Scientist: The target is a PadR family transcriptional regulator from Eubacteriales.

Target sequence: MFIDMNCPCQGKNLDKMLQPLILCILAEGGDMHGFALLREIGKMERFADSKPDATGVYRYLKKMESSGLLTSKWDMEDDGSGNPKRIFSITTQGKACLANWSVALYDYNQYIDSLIDMINKAVSK

Starting minibinder sequence: GLEELQEASDENMGIARDLYARTQELVAAGDLKEADRVIKESGKYAAKAHSLYKEYKKQKREAQ

Structure prediction before any mutation:
Amino acid sequence: MFIDMNCPCQGKNLDKMLQPLILCILAEGGDMHGFALLREIGKMERFADSKPDATGVYRYLKKMESSGLLTSKWDMEDDGSGNPKRIFSITTQGKACLANWSVALYDYNQYIDSLIDMINKAVSK
Amino acid sequence: GLEELQEASDENMGIARDLYARTQELVAAGDLKEADRVIKESGKYAAKAHSLYKEYKKQKREAQ
């Protein structure tokens, strides 16, 4: 008997937590264009087998900027594409938000550990 | 032991949480320089809490 453990059982639908990830990349790497952000996101192990959804990432960036976590400005030094590009910067409010993500993820991590313990107990009975 | 590690981890995270709350007040007041300093201080306590929690998990696994 074989069980197909694809997609839902392999955790591929778990939240990617793009907001704190983007804030980390900007805090560590400094200001950068959206395409550089996409490249940095794509380097993360969780994205190793899939490309980040560019439309989804830009939607997050817009929402984060409207919330004051980021700012952006247009870069007029064109790379020949014909489309101006935006440079994104983390704000002090964004850094505070990132610090709170560490607190929130500490609590989340403890819950996940408890859930794993519950699962292991259930399957060994 | 394991209980002391977990308590130390939670204590450090409690300090980080309190500093985050202070950071929110500083940002709202426009004191961004002090906010940045307190953000960094919060990060030091949060990092210590995470390190202690990793040690707790390691010792818990070894005790089994």
């Amino acid at each position: 008997m074989f069980i197909d453990m694809n997609c839902p059982c392999q955790g591929k639908n778990l939240d990617k937590m793009l907001q704190p990830l983007i804030l980390c990349i900007l805090a560590e790497g400094g200001d950068m264009h959206g395409f550089a952000l996409l490249r940095e996101i794509g380097k993360m192990e969780r994205f190793a087998d899939s490309k980040p959804d560019a439309t989804g990432v830009y939607r997050y960036l817009k929402k984060m900027e409207s919330s004051g976590l980021l700012t952006s400005k247009w870069d007029m030094e064109d790379d020949g594409s014909g489309n101006p590009k935006r440079i994104f910067s983390i704000t002090t409010q964004g850094k505070a938000c990132l610090a709170n993500w560490s607190v929130a993820l500490y609590d989340y991590n403890q819950y996940i550990d408890s859930l794993i313990d519950m699962i292991n107990k259930a399957v060994s009975k | 032991g394991l209980e002391e590690l977990q308590e130390a981890s939670d204590e450090n995270m409690g300090i980080a949480r309190d500093l985050y709350a202070r950071t929110q007040e500083l940002v709202a007041a426009g004191d961004l320089k002090e906010a940045d300093r307190v953000i960094k201080e919060s990060g030091k306590y949060a990092a210590k809490a995470h390190s202690l929690y990793k040690e707790y998990k390691k010792q818990k696994r070894e005790a089994q």

Colleague: All the structures and binding outcomes here are computed predictions, with nothing measured.

Scientist: Does changing the binder's threonine 23 to isoleucine enhance binding to the target?

Colleague: No, predicted binding is essentially unaltered, so the starting design remains the running best. Position 23 is in the binder's first helix, and either side chain rests against the target's Ala96. Isoleucine is more hydrophobic, but it finds no new partner.

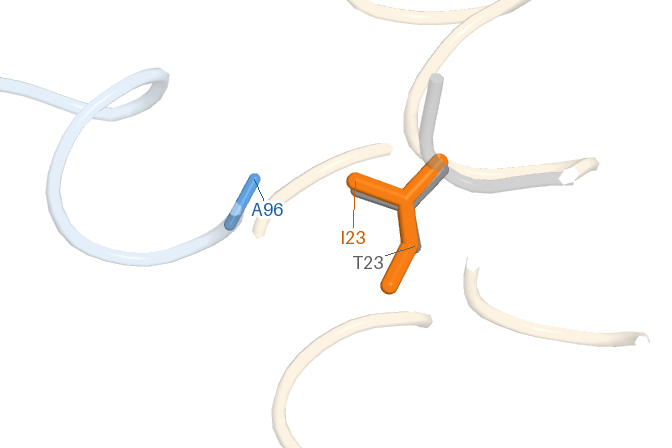
Threonine 23 to isoleucine is shown near the target's Ala96, with the old side chain in gray, the new one in orange and the target in blue. In every panel, a dashed line is a polar contact in that particular model; the discussion ignores those that don't recur across predictions.

Scientist: Up, down or flat: how does lysine 60 to isoleucine affect binding?

Colleague: Down, in the prediction. Lys60, in the binder's second helix, forms a salt bridge with the target's Asp117, which uncharged isoleucine cannot do. The variant has no reliably modelled placement, though, so it is unclear whether losing that bridge is what causes the drop.

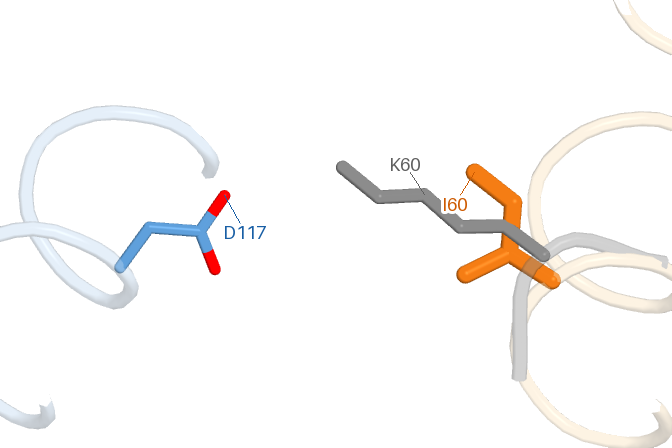
Lysine 60 to isoleucine is shown with the target's Asp117.

Scientist: Would isoleucine 39 to leucine be preferred over the running best for engaging the target?

Colleague: No, the running best is predicted to bind far better. Ile39, in the binder's second helix, nestles against the target's Lys95 and Ala96, and with leucine the docking becomes uncertain. These side chains are alike in size and greasiness but branch at different carbons, which suggests that shape matters here.

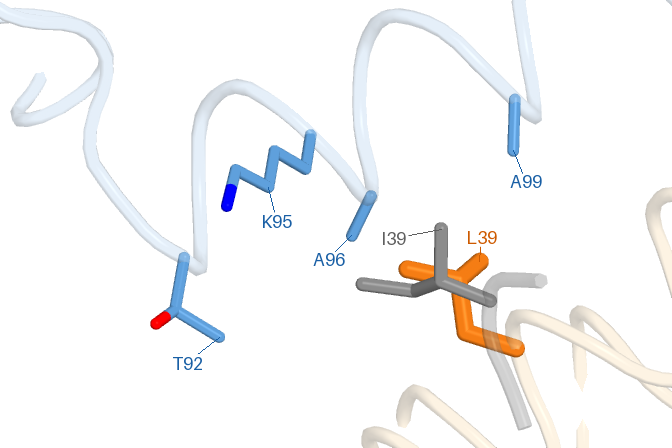
Isoleucine 39 to leucine is shown with the target's Thr92, Lys95, Ala96 and Ala99.

Scientist: If serine 9 to methionine and methionine 13 to tryptophan went into the binder, would the complex be more or less stable?

Colleague: Much less stable, as modelled. In the binder's first helix, Ser9 hydrogen-bonds to the target's Tyr106, while Met13 lies against that tyrosine and the target's Val103. The variant has no dependable arrangement to inspect. Removing the hydroxyl and adding bulk could each disturb this patch, and this step cannot separate the effects.

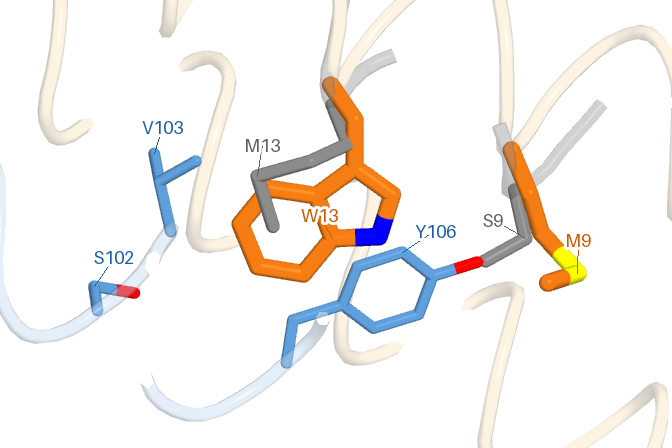
Serine 9 to methionine and methionine 13 to tryptophan are shown with the target's Ser102, Val103 and Tyr106.

Scientist: Is arginine 17 to serine predicted to strengthen or weaken binding?

Colleague: It is predicted to weaken it. From the binder's first helix, Arg17 leans on the target's Val103 and pairs its charge with the target's Asp107. Serine is short and neutral, so it probably does neither job, although the variant's placement is too uncertain to confirm that.

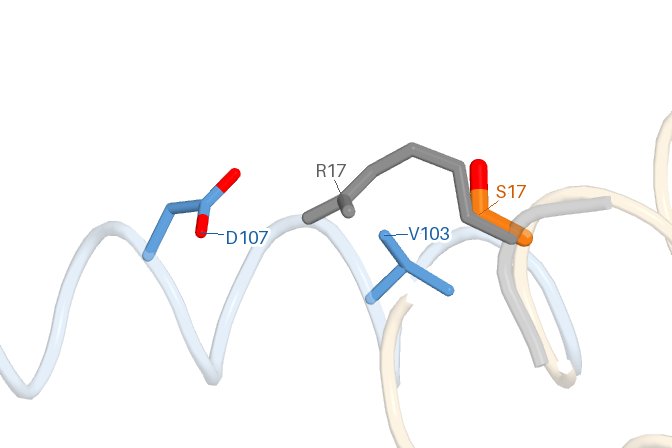
Arginine 17 to serine is shown with the target's Val103 and Asp107.

Scientist: After arginine 17 to tyrosine and valine 27 to leucine, does the binder hold the target more or less avidly?

Colleague: Far less avidly, the prediction suggests. Tyrosine cannot reproduce arginine's salt bridge to the target's Asp107. Val27, further along the binder's first helix, only grazes the target's Thr92 and Gln93 beforehand. The lost charge is a plausible cause, but the substitutions come together and yield no trustworthy structure.

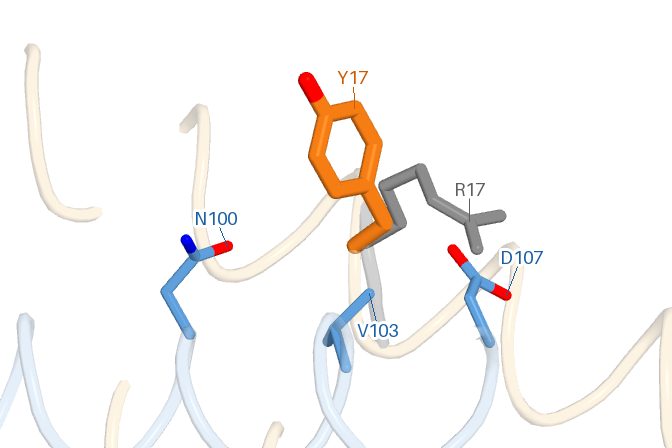
Arginine 17 to tyrosine is shown with the target's Asn100, Val103 and Asp107.

Scientist: Does threonine 23 to isoleucine together with valine 27 to leucine enhance binding?

Colleague: Yes, it enhances predicted binding, and both substitutions carry forward in the new running best. The binder's Leu27 settles against the target's Gln93, which valine only skims, while the binder's Ile23 just brushes the target's Ala96. Since Ile23 alone makes little difference, leucine's longer reach probably supplies the gain, though it may need Ile23 beside it.

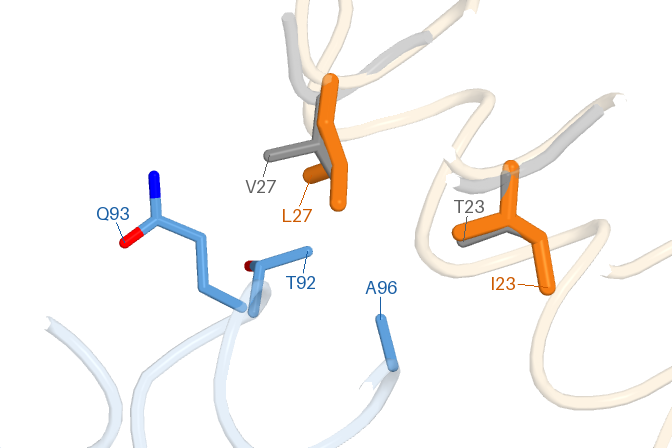
Threonine 23 to isoleucine and valine 27 to leucine are shown with the target's Thr92, Gln93 and Ala96.

Scientist: Does methionine 13 to leucine send binding up or down, or leave it flat?

Colleague: Sharply down, as computed. Leucine still contacts the target's Val103 and Tyr106. Elsewhere, however, the binder's Asp10 loses its hydrogen bonding to that tyrosine, and the binder's His50 loses its bond to the backbone of the target's Ser102. Flexible, unbranched methionine may fit in a way that lets these polar groups line up.

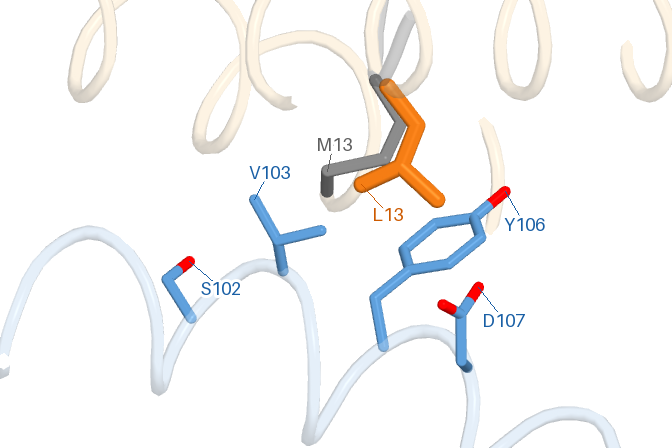
Methionine 13 to leucine is shown with the target's Ser102, Val103, Tyr106 and Asp107.

Scientist: Would alanine 49 to tyrosine be preferred over the running best?

Colleague: No, the running best is expected to bind much better. Ala49, in the binder's second helix, makes only glancing contact with the target's Tyr106. A large ring may have no room there, but the variant cannot be placed with confidence, so crowding remains an inference.

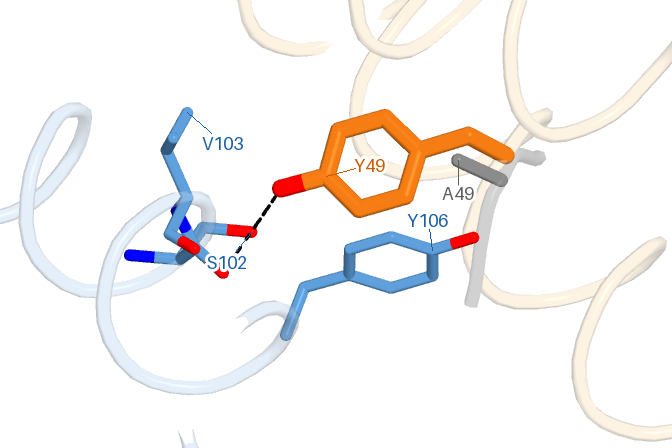
Alanine 49 to tyrosine is shown with the target's Ser102, Val103 and Tyr106.

Scientist: With isoleucine 39 to lysine and lysine 57 to methionine, would the complex be more or less stable?

Colleague: Far less stable in the prediction, with no clear binding arrangement. Lysine at binder position 39 would put a positive charge beside the target's Lys95, where isoleucine offers a nonpolar surface. Further along the same helix, methionine cannot keep Lys57's salt bridge to the target's Asp113. Either change could be costly.

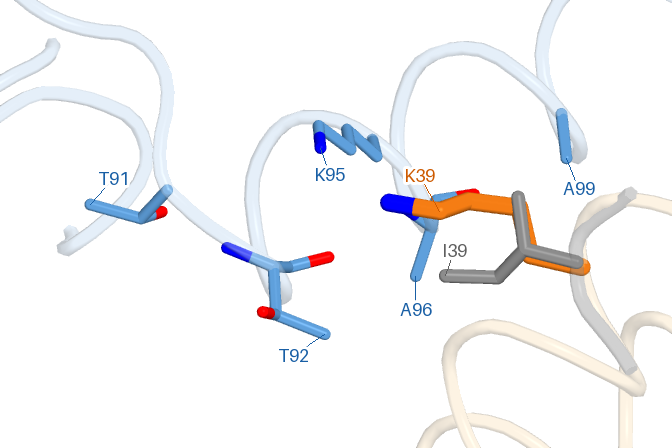
Isoleucine 39 to lysine, laid onto the earlier design's pose, is shown with the target's Thr92, Lys95, Ala96 and Ala99.

Scientist: Are alanine 49 to glutamine and lysine 57 to leucine predicted to strengthen or weaken binding?

Colleague: They are predicted to weaken it greatly. This step again enlarges the small binder residue near the target's Tyr106 and removes the charge facing the target's Asp113. Crowding and lost attraction are both reasonable guesses, but the new contacts are uncertain and neither substitution is isolated.

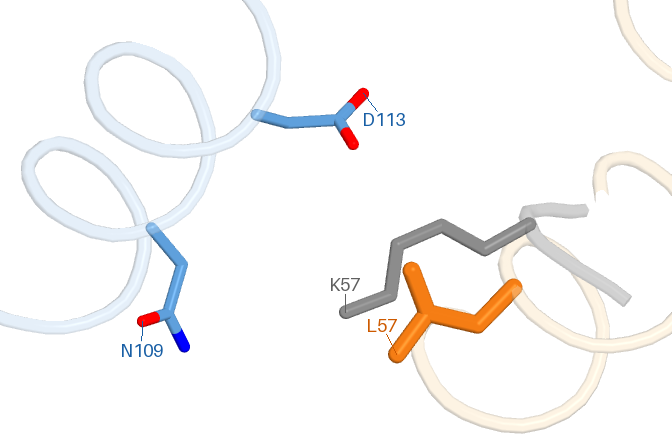
Lysine 57 to leucine is shown with the target's Asn109 and Asp113.

Scientist: After methionine 13 to lysine and aspartate 36 to glutamate, does the binder bind more or less avidly?

Colleague: Much less avidly, as modelled, even though the local contacts look attractive. The binder's Lys13 stays against the target's Val103 and Tyr106 and adds a salt bridge to its Asp107. Glu36, in the binder's second helix, keeps aspartate's bridge to the target's Lys95 and gains packing and a hydrogen bond with its Thr92.

Meanwhile, the binder's His50 stops hydrogen-bonding to the target's Ser102, and the backbone hydrogen bond between binder Asp10 and target Tyr106 disappears. Those losses may outweigh the gains, though they cannot be assigned to either substitution alone.

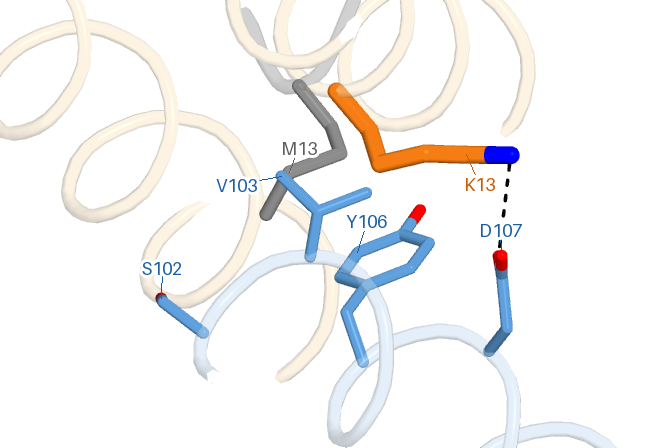
Methionine 13 to lysine is shown with the target's Ser102, Val103, Tyr106 and Asp107.

Scientist: Does leucine 32 to histidine with histidine 50 to lysine enhance binding?

Colleague: No, it greatly reduces predicted binding. Both sit in the binder's second helix. Leu32 rests on the target's Thr92, which histidine hardly reaches. His50 lies against the target's Tyr106 and hydrogen-bonds to the side chain and backbone of its Ser102, whereas lysine finds no lasting partner. The backbone bond between binder Asp10 and target Tyr106 also goes. Contact suffers at both positions, so both may contribute.

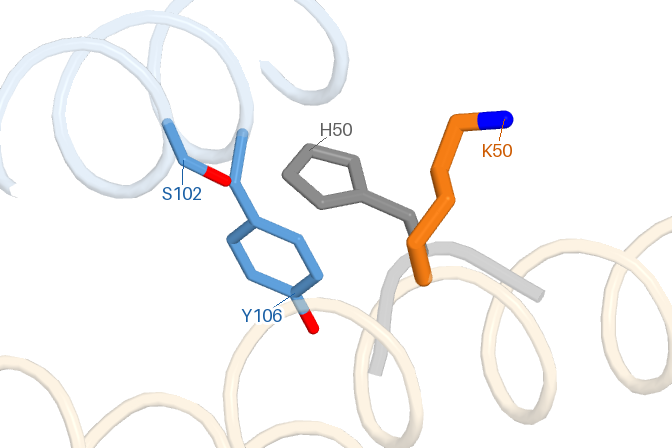
Histidine 50 to lysine is shown with the target's Ser102 and Tyr106.

Scientist: Up, down or flat for serine 51 to threonine?

Colleague: Flat, by prediction, so the running best stands. Although this position adjoins His50 in the binder's second helix, neither side chain steadily engages the target, and the extra methyl group appears to have little to do.

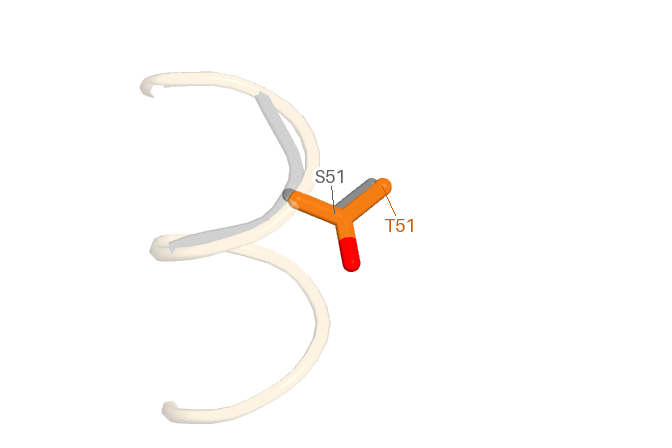
Serine 51 to threonine is shown, with no target residue close enough to draw.

Scientist: Would isoleucine 39 to glutamine with tyrosine 53 to phenylalanine be preferred over the running best?

Colleague: No, the running best has far better computed binding. Tyr53, in the binder's second helix, lies across the target's Tyr106, Gln110 and Asp113 and hydrogen-bonds to that aspartate. Phenylalanine lacks the hydroxyl for this bond, while glutamine puts a polar group where isoleucine meets the target's Lys95 and Ala96. Either could matter, and the variant's geometry is too doubtful to say more.

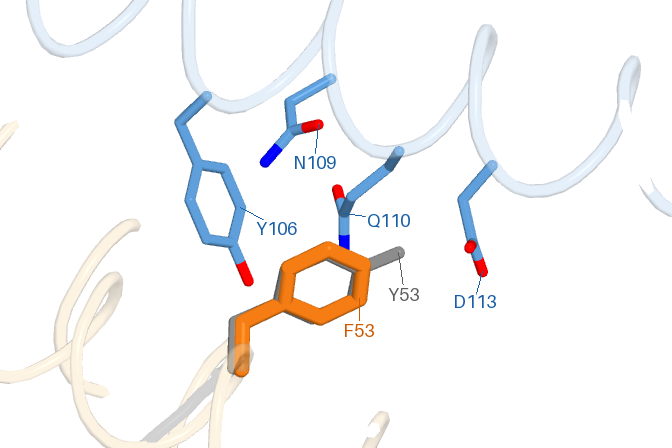
Tyrosine 53 to phenylalanine is shown with the target's Tyr106, Asn109, Gln110 and Asp113.

Scientist: If alanine 21 to glutamate went in, would the complex be more or less stable?

Colleague: About equally stable, as predicted, and the substitution is not kept. This position in the binder's first helix has no persistent contact with the target before or after, so the new charge gains no partner across the interface.

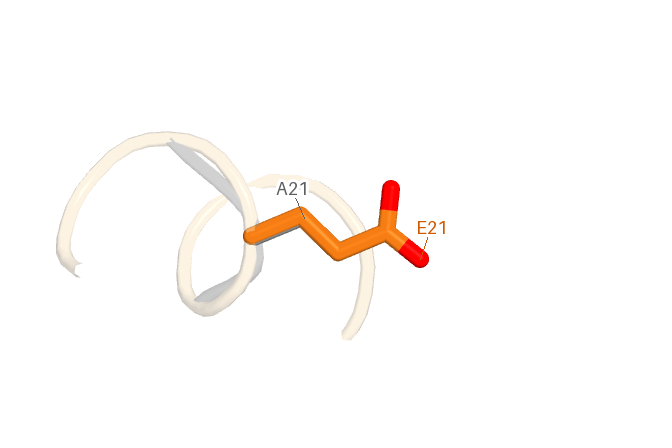
Alanine 21 to glutamate is shown, with no target residue near enough to appear.

Scientist: Is serine 42 to methionine predicted to strengthen or weaken binding?

Colleague: It is predicted to strengthen it, and it joins the running best. Ser42, in the binder's second helix, has no consistent hold on the target, whereas methionine reaches the target's Ala99 and Asn100. The longer nonpolar side chain probably fills unused space. The salt bridge between binder Lys60 and target Asp117 is lost, so that pairing appears dispensable here.

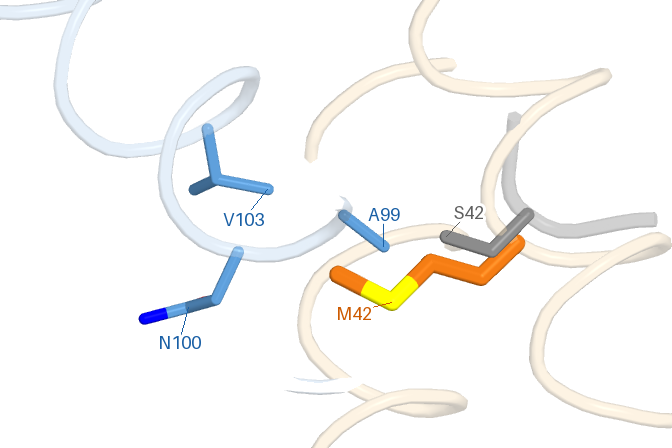
Serine 42 to methionine is shown with the target's Ala99, Asn100 and Val103.

Scientist: After methionine 13 to tyrosine, does the binder bind more or less avidly?

Colleague: Far less avidly, according to the prediction, so methionine stays. Tyrosine still meets the target's Val103 and Tyr106, but the binder's His50 loses its hydrogen bonding to the target's Ser102 and its contact with the target's Tyr106. As with leucine and lysine, the replacement seems to keep its own contacts while unsettling its neighbors'.

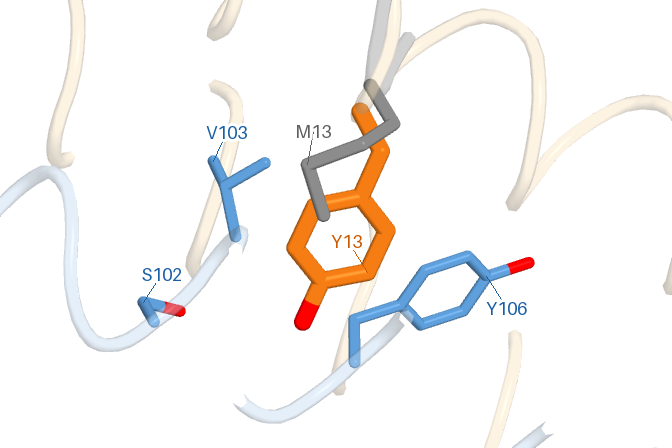
Methionine 13 to tyrosine is shown with the target's Ser102, Val103 and Tyr106.

Scientist: Which design is best overall?

Colleague: The one combining threonine 23 to isoleucine, valine 27 to leucine and serine 42 to methionine. It is predicted to bind far better than the starting design, and its interface is modelled with confidence.

Final sequence: GLEELQEASDENMGIARDLYARIQELLAAGDLKEADRVIKEMGKYAAKAHSLYKEYKKQKREAQ

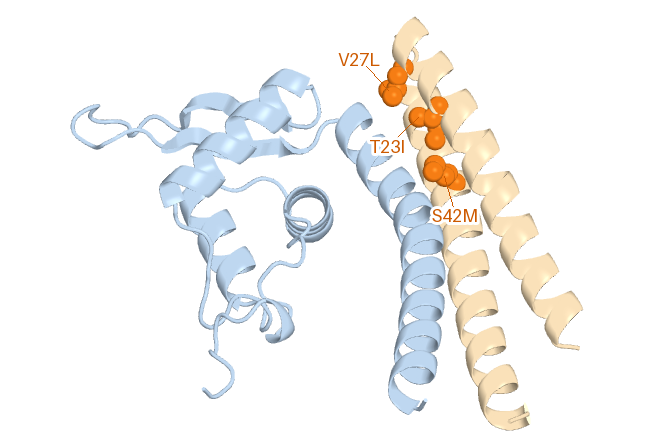
The whole final complex is shown with the target in pale blue, the binder in pale orange and the side chains that differ from the start as orange spheres.

Scientist: What does this target want from a binder?

Colleague: The predictions favor a precise fit around the target's Ser102, Val103 and Tyr106. The binder supplies it with flexible Met13, hydrogen bonding from Ser9, Asp10 and His50, and the ring of Tyr53, with alanine kept at 49. They also favor retaining complementary charges: binder Arg17, Asp36 and Lys57 opposite target Asp107, Lys95 and Asp113, respectively. Several of these positions change only in paired substitutions, so their individual importance is less certain.

Along the target's helix from Thr92 to Asn100, the predictions favor largely nonpolar packing from the binder's Tyr20, Leu27, Leu32, Ile39 and Met42. The gains come here, where longer hydrophobic side chains at 27 and 42 reach underused surface.

They disfavor replacing the binder's Met13 or Ile39, even with leucine, as well as removing the arginine at 17, adding bulk at 49 or putting isoleucine at 60. Above all, they favor adding contact while preserving the hydrogen bonds around the target's Ser102 and Tyr106.